How can an antibody grip a surface where charged side chains, exposed backbone and greasy patches lie side by side? Charges and polar groups need partners once water is pushed aside, while nonpolar groups need a close fit. The strands and loops at this site on an FeS cluster biogenesis domain-containing protein from Oceanobacillus pose both demands. All structures and binding effects here are computed, and none has been measured.

Target: MKLEFTNEAKELLQKQYEQGDNLYLFYDTEGVCGVNGVPTVRWVTSLPDNAEAIDTNTFPTYVNREQKVFFYNELKLDVRGSLFRLYSNEGILNPSITINKNE

Starting antibody Fv: VH: EVQLVQSGAEVKKPGASVKVSCKASGYTYFNPIIYWVRQAPGQGLEWIGEIHPLILLANFNEKFKSRATLTVDTSTSTAYLELSSLRSEDTAVYYCARDQFITYWGQGTLVTVSS VL: DIQMTQSPSSLSASVGDRVTITCKASQNVDSLLAWFQQKPGKAPKGLIYSRSKLQSGVPSRFSGSGSGTDFTLTISSLQPEDFATYYCQQDYSITLTFGQGTKVEIK

The two are predicted to dock like this:
Amino acid sequence: MKLEFTNEAKELLQKQYEQGDNLYLFYDTEGVCGVNGVPTVRWVTSLPDNAEAIDTNTFPTYVNREQKVFFYNELKLDVRGSLFRLYSNEGILNPSITINKNE
Amino acid sequence: EVQLVQSGAEVKKPGASVKVSCKASGYTYFNPIIYWVRQAPGQGLEWIGEIHPLILLANFNEKFKSRATLTVDTSTSTAYLELSSLRSEDTAVYYCARDQFITYWGQGTLVTVSS
Amino acid sequence: DIQMTQSPSSLSASVGDRVTITCKASQNVDSLLAWFQQKPGKAPKGLIYSRSKLQSGVPSRFSGSGSGTDFTLTISSLQPEDFATYYCQQDYSITLTFGQGTKVEIK
């Protein structure tokens, strides 16, 4: 499983990055009715118990191991307007991600 | 099943404004983007802009940026396009569409701008 | 802006023919390319998303292929209900753009 950051995504995230920060991929079920929640990316300073490291080109990044099957093998995170977009060759997982340091 | 129902046809004079509505019904609890597209008679599709309803952020085609306003009323599940300073070239069918794959389209709203 | 150029602008074909429509982007759009069908007087209908994925309910005679800047929509065996105008669209850049359309007429 690999996550590639585009240059613009790296630049925006680098402005937020502090030593000890990790990116964490998961399906967020908060405030969502229906299926397995919304795939998203957040900064975390403490890794969840089920965090599994993934291959990336920039920031230390982890995925929820139990949800890994719902992510594609090759993911990209880019920027469209003022939002981050998570997508793969199989489709767009989330076109409207805000990434903030204040969890 | 998601359905998008748009407001009825409108006739406007040059210089006026128009506000087109797009009401979603059915299962729509996660649909982060609402797109607006128009089609002049005998012409192709032209993207006007989009709105991300959860964060109320809009992105526009530069051609329309100074004249277009996109809004959402979440209590009624209704999106609005307002286009001001209308010209005869704005005569078109206006569509709303939803989903990141632009899967669901409204029936279209004909806006005619004539003197 | 990323310009999308379709070829041909129009074509005539018989029922049962294989039809191929091409779409060229002025810049790389990765896999973020979709195809739409529009019949006269109707809203567009999604056919293909993410370059090659069929929308739900779309017949398997439709397929998409390509990469980067060069994309193809194929109808393997043209049916009477397939006469329409077809559009490609990219969602890679902040400004979405459509191809100019390809009109398919059935003889």

Antibody residues are marked heavy or light and numbered sequentially along each chain; unmarked residues belong to the target. Each step modifies the current lead, initially the starting antibody, and is judged against it.

Heavy L57, in CDR-H2, rests against L83. What does heavy L57K do?

Prediction: The variant is predicted to bind far more weakly, and its placement is uncertain. A charged lysine is probably a poor partner for that leucine.

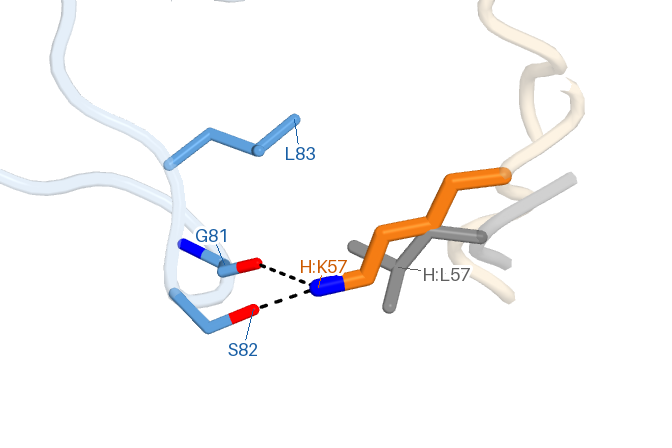
Heavy L57K near G81, S82 and L83, with the old side chain gray, the new one orange and target residues blue. In every panel, a dashed line is a polar contact in that particular model; the text goes by what most predictions agree on, which may be fewer bonds.

Light S31, in CDR-L1, hydrogen-bonds to the S88 backbone. How does light S31A fare?

Prediction: It underperforms in silico, with no reliable binding geometry. Alanine gives up the hydroxyl and presumably offers too little in return.

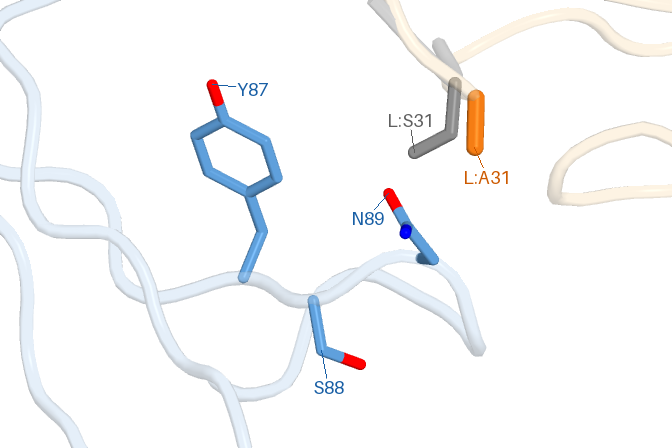
Light S31A beside Y87, S88 and N89.

Light I94, in CDR-L3, lies against G81. What follows from light I94S?

Prediction: This design is predicted to bind more tightly and becomes the current lead. Serine hydrogen-bonds to the G81 backbone, probably satisfying a polar group that isoleucine could only cover.

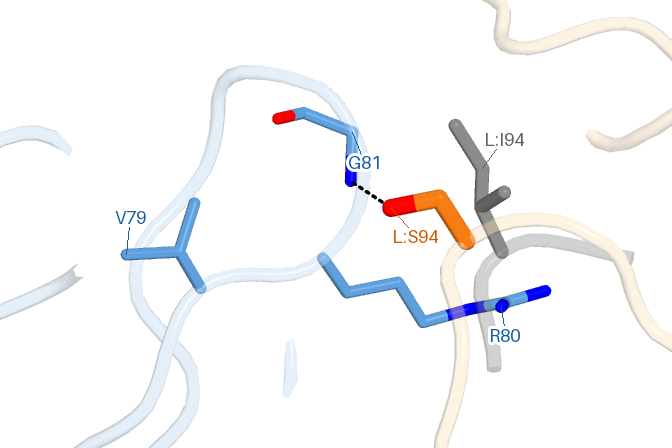
Light I94S with V79, R80 and G81.

Heavy I33 touches P95, heavy E50 pairs with R80, light D30 bonds to K76 and Y87, and light S50 grazes N89, E90 and G91. What if heavy I33T, heavy E50L, light D30G and light S50N come together?

Prediction: The combination underperforms badly in silico and cannot be placed with confidence. Removing two salt-bridging acids is a plausible cause, but no substitution is isolated here.

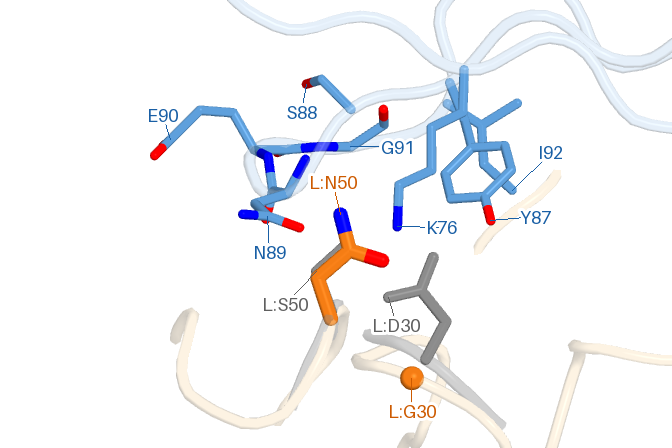
Light S50N and light D30G, laid onto the earlier pose, near K76, Y87 and N89.

Light L32 nestles against Y87 and I92. What is the effect of light L32F?

Prediction: Much weaker binding is predicted, with no trustworthy pose. The larger ring may fit poorly among its present neighbours, though no contacts confirm this.

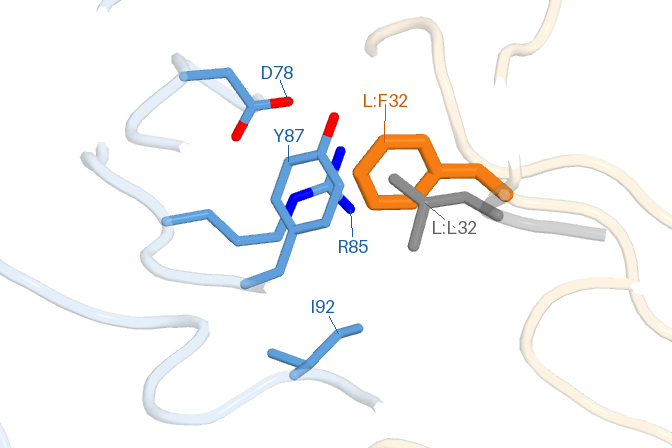
Light L32F, laid onto the earlier pose, near R85, Y87 and I92.

Heavy F30 touches V38 and P39, and heavy L57 touches L83. Light D91 forms salt bridges with R80 and R85, and both it and light Y92 bond to R85 through their backbones. How do heavy F30D, heavy L57V, light D91S and light Y92A fare together?

Prediction: The variant performs about equally in silico and is not adopted. Heavy D30 has no lasting contact and light A92 only grazes the target, but heavy V57 still meets L83. Light S91 loses the salt bridges yet keeps its backbone bond. New packing, light L32 on R85 and light L96 on R80, may offset the losses.

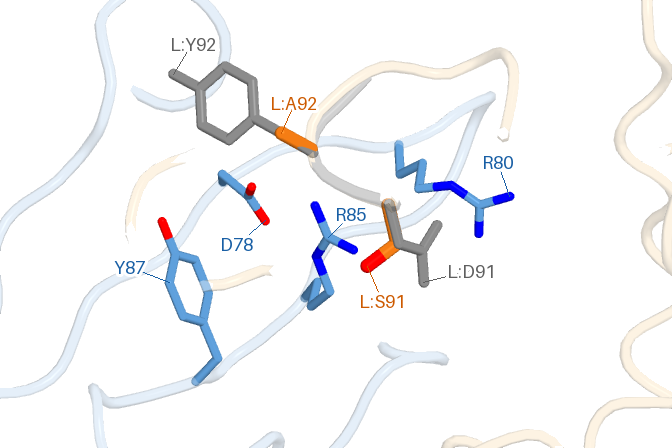
Light D91S and light Y92A near D78, R80 and R85.

Light S94 hydrogen-bonds to the G81 backbone. What about light S94N?

Prediction: Predicted binding is essentially unchanged, so serine stays. Asparagine makes the same bond, suggesting that either small polar side chain serves.

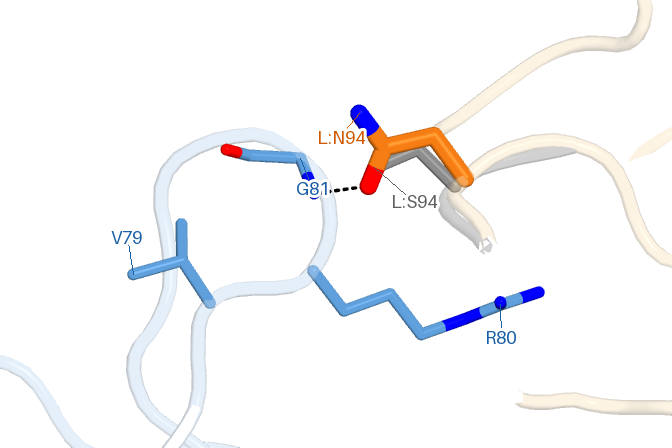
Light S94N with V79, R80 and G81.

Light D30 forms a salt bridge with K76 and a hydrogen bond with Y87. What does light D30G do alone?

Prediction: It is predicted to bind far more weakly, leaving the pose in doubt. Glycine can make neither side-chain interaction, a loss that could by itself explain the earlier combination containing it.

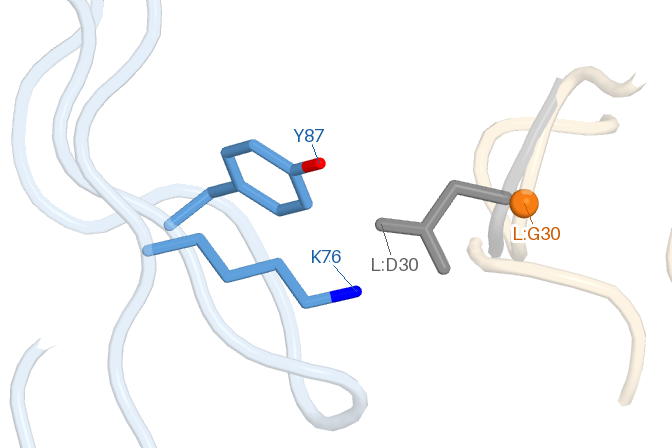
Light D30G, laid onto the earlier pose, near K76 and Y87.

Heavy H52, in CDR-H2, touches L83 and S96 and hydrogen-bonds to the latter. How does heavy H52Q compare?

Prediction: Glutamine underperforms by a wide margin in silico, and no dependable pose emerges. It can hydrogen-bond, but may lack the flat shape that suits this spot.

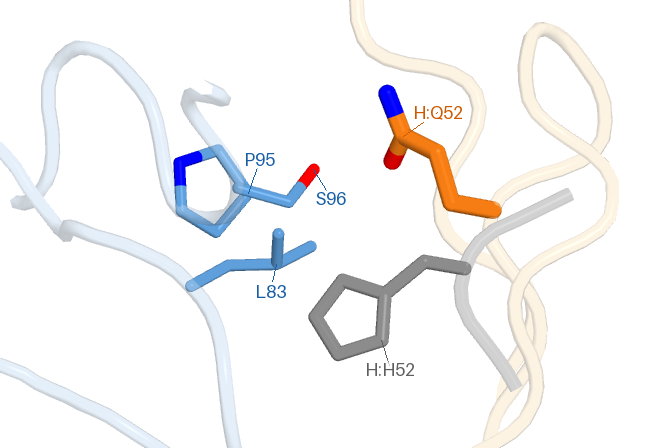
Heavy H52Q near L83, P95 and S96.

With heavy H52 still against L83 and S96, what does heavy H52F do?

Prediction: Again binding is predicted to be much weaker and the placement unreliable. Phenylalanine offers a ring, but a larger, nonpolar one. The position seems to favor histidine's blend of compact shape and polarity.

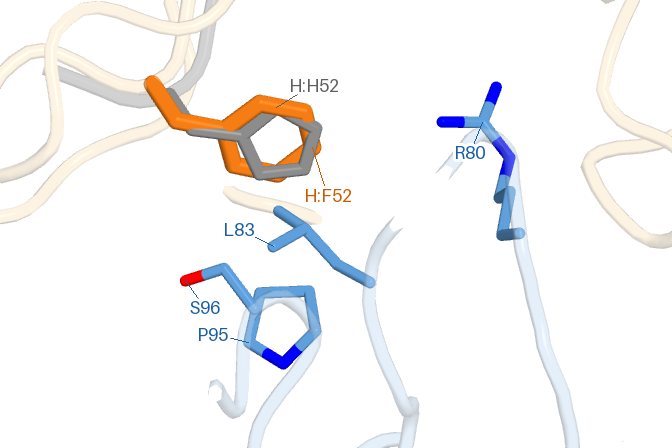
Heavy H52F near R80, L83, P95 and S96.

Heavy N31, in CDR-H1, only brushes N94 and P95. What comes of heavy N31F?

Prediction: The two designs are about level in silico, and the current lead stays. The ring finds no lasting partner, probably because this position lies at the margin of the interface.

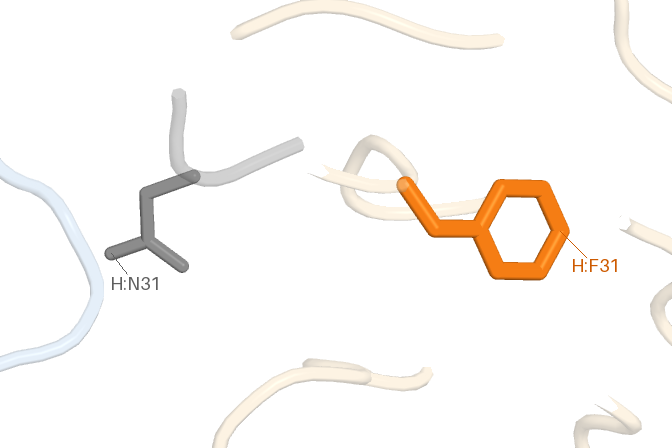
Heavy N31F, with the old binder laid onto the new pose and no target residue close enough to draw.

Light S50, in CDR-L2, skims N89, E90 and G91. What happens with light S50G?

Prediction: The variant is predicted to bind far more weakly. Glycine makes no persistent contact, but so little is lost that the contacts do not explain the drop. The loop may become too flexible.

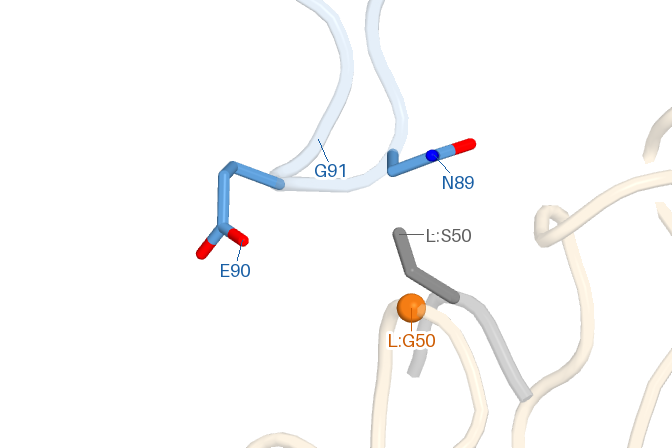
Light S50G near N89, E90 and G91.

Light S93, in CDR-L3, bonds to R80 through its backbone. How does light S93G fare?

Prediction: It outperforms the current lead in silico and replaces it. The backbone bond survives, while heavy I55, heavy N59 and heavy Q100 gain packing on S96, G81 and I92, respectively. Light D91 loses its R80 salt bridge, and light Y92 its bond to R85. Glycine's freedom may let the interface settle differently.

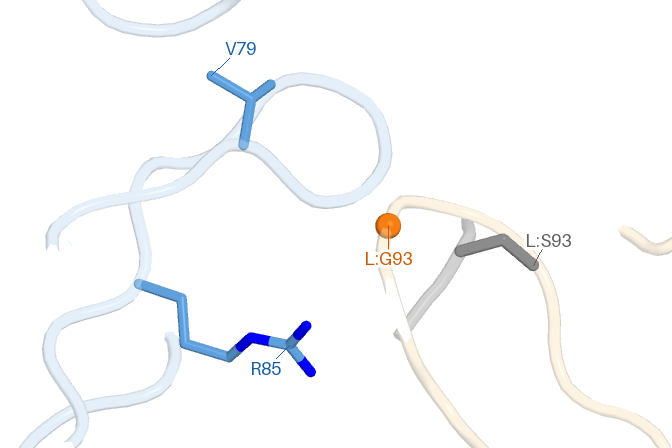
Light S93G with V79 and R85.

Heavy I55 touches L83, S96 and T98; light S31 now lies against N89; light L32 meets Y87 and I92; and the light T95 backbone bonds to R80. What results from combining heavy I55L, light S31I, light L32F and light T95S?

Prediction: Tighter binding is predicted, and all four are carried forward. Light I31 spreads across Y87, N89 and G91, light F32 adds contact with R85, and light S95 keeps the backbone bond. Heavy L55 touches only T98. Light R51 and light K53 gain hydrogen bonds to N89 and E90, while heavy H52 loses its bond to S96.

Broader nonpolar packing may help, but no single substitution can be credited. Light L32F was very costly alone in an earlier design, so its effect apparently depends on its surroundings.

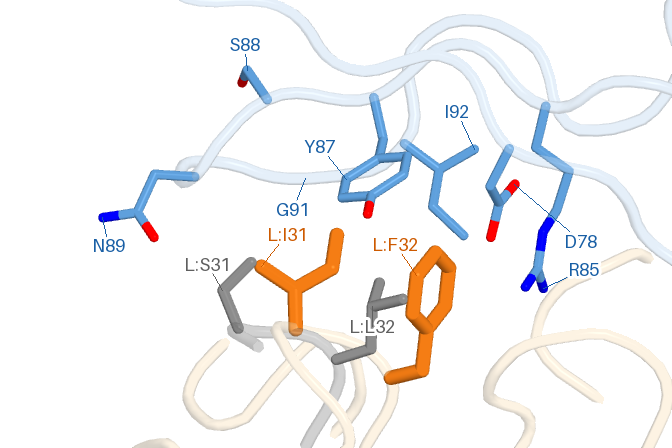
Light L32F and light S31I near R85, Y87, N89, G91 and I92.

Light L33, in CDR-L1, has no lasting contact with the target. What does light L33F do?

Prediction: Modelled binding hardly moves, and leucine is retained. Phenylalanine also stays out of contact, which likely explains the indifference.

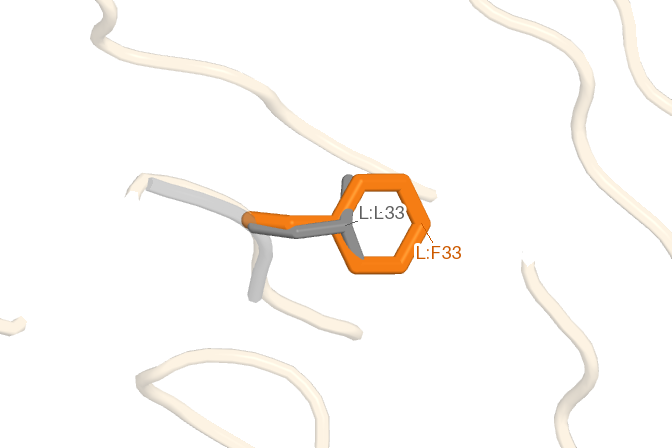
Light L33F, with no target residue close enough to draw.

Light Y92 now just grazes R80 and R85. How does light Y92L compare?

Prediction: It roughly matches the current lead in silico and is not kept. Leucine grazes the same arginines, suggesting that this side chain contributes little.

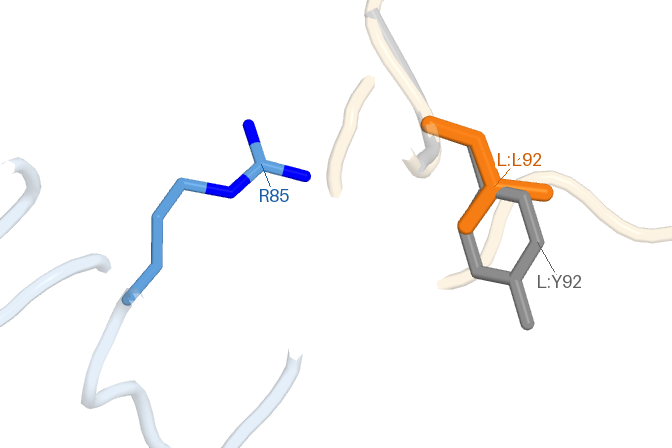
Light Y92L beside R85.

The best design carries heavy I55L with light S31I, L32F, S93G, I94S and T95S, all in the light chain. It is predicted to bind far more tightly than the starting antibody, with a confidently modelled interface.

Final design: VH: EVQLVQSGAEVKKPGASVKVSCKASGYTYFNPIIYWVRQAPGQGLEWIGEIHPLLLLANFNEKFKSRATLTVDTSTSTAYLELSSLRSEDTAVYYCARDQFITYWGQGTLVTVSS VL: DIQMTQSPSSLSASVGDRVTITCKASQNVDIFLAWFQQKPGKAPKGLIYSRSKLQSGVPSRFSGSGSGTDFTLTISSLQPEDFATYYCQQDYGSSLTFGQGTKVEIK

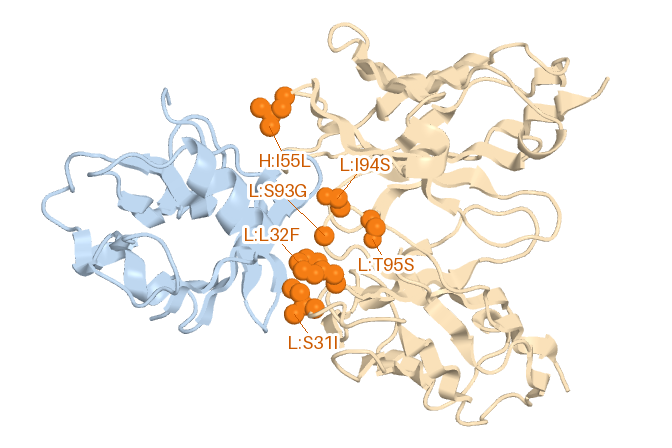
The final complex, with the target pale blue, the binder pale orange and side chains that differ from the start as orange spheres.

For this target, the predictions favor an acid at light 30 facing K76 and Y87, histidine at heavy 52, and a nonpolar side chain at heavy 57, the last two against L83. They favor glycine at light 93 and a small hydrogen-bonding residue at light 94, in a loop whose backbone engages R80 and R85. Light I31 and light F32 cover the area around Y87, but are supported only as part of their combination. Heavy E50 keeps its salt bridge to R80, although it is never tested alone.

Heavy 31, light 33 and light 92 appear tolerant. The predictions argue against lysine at heavy 57, glutamine or phenylalanine at heavy 52, glycine at light 30 or light 50, alanine at light 31, and introducing phenylalanine at light 32 by itself.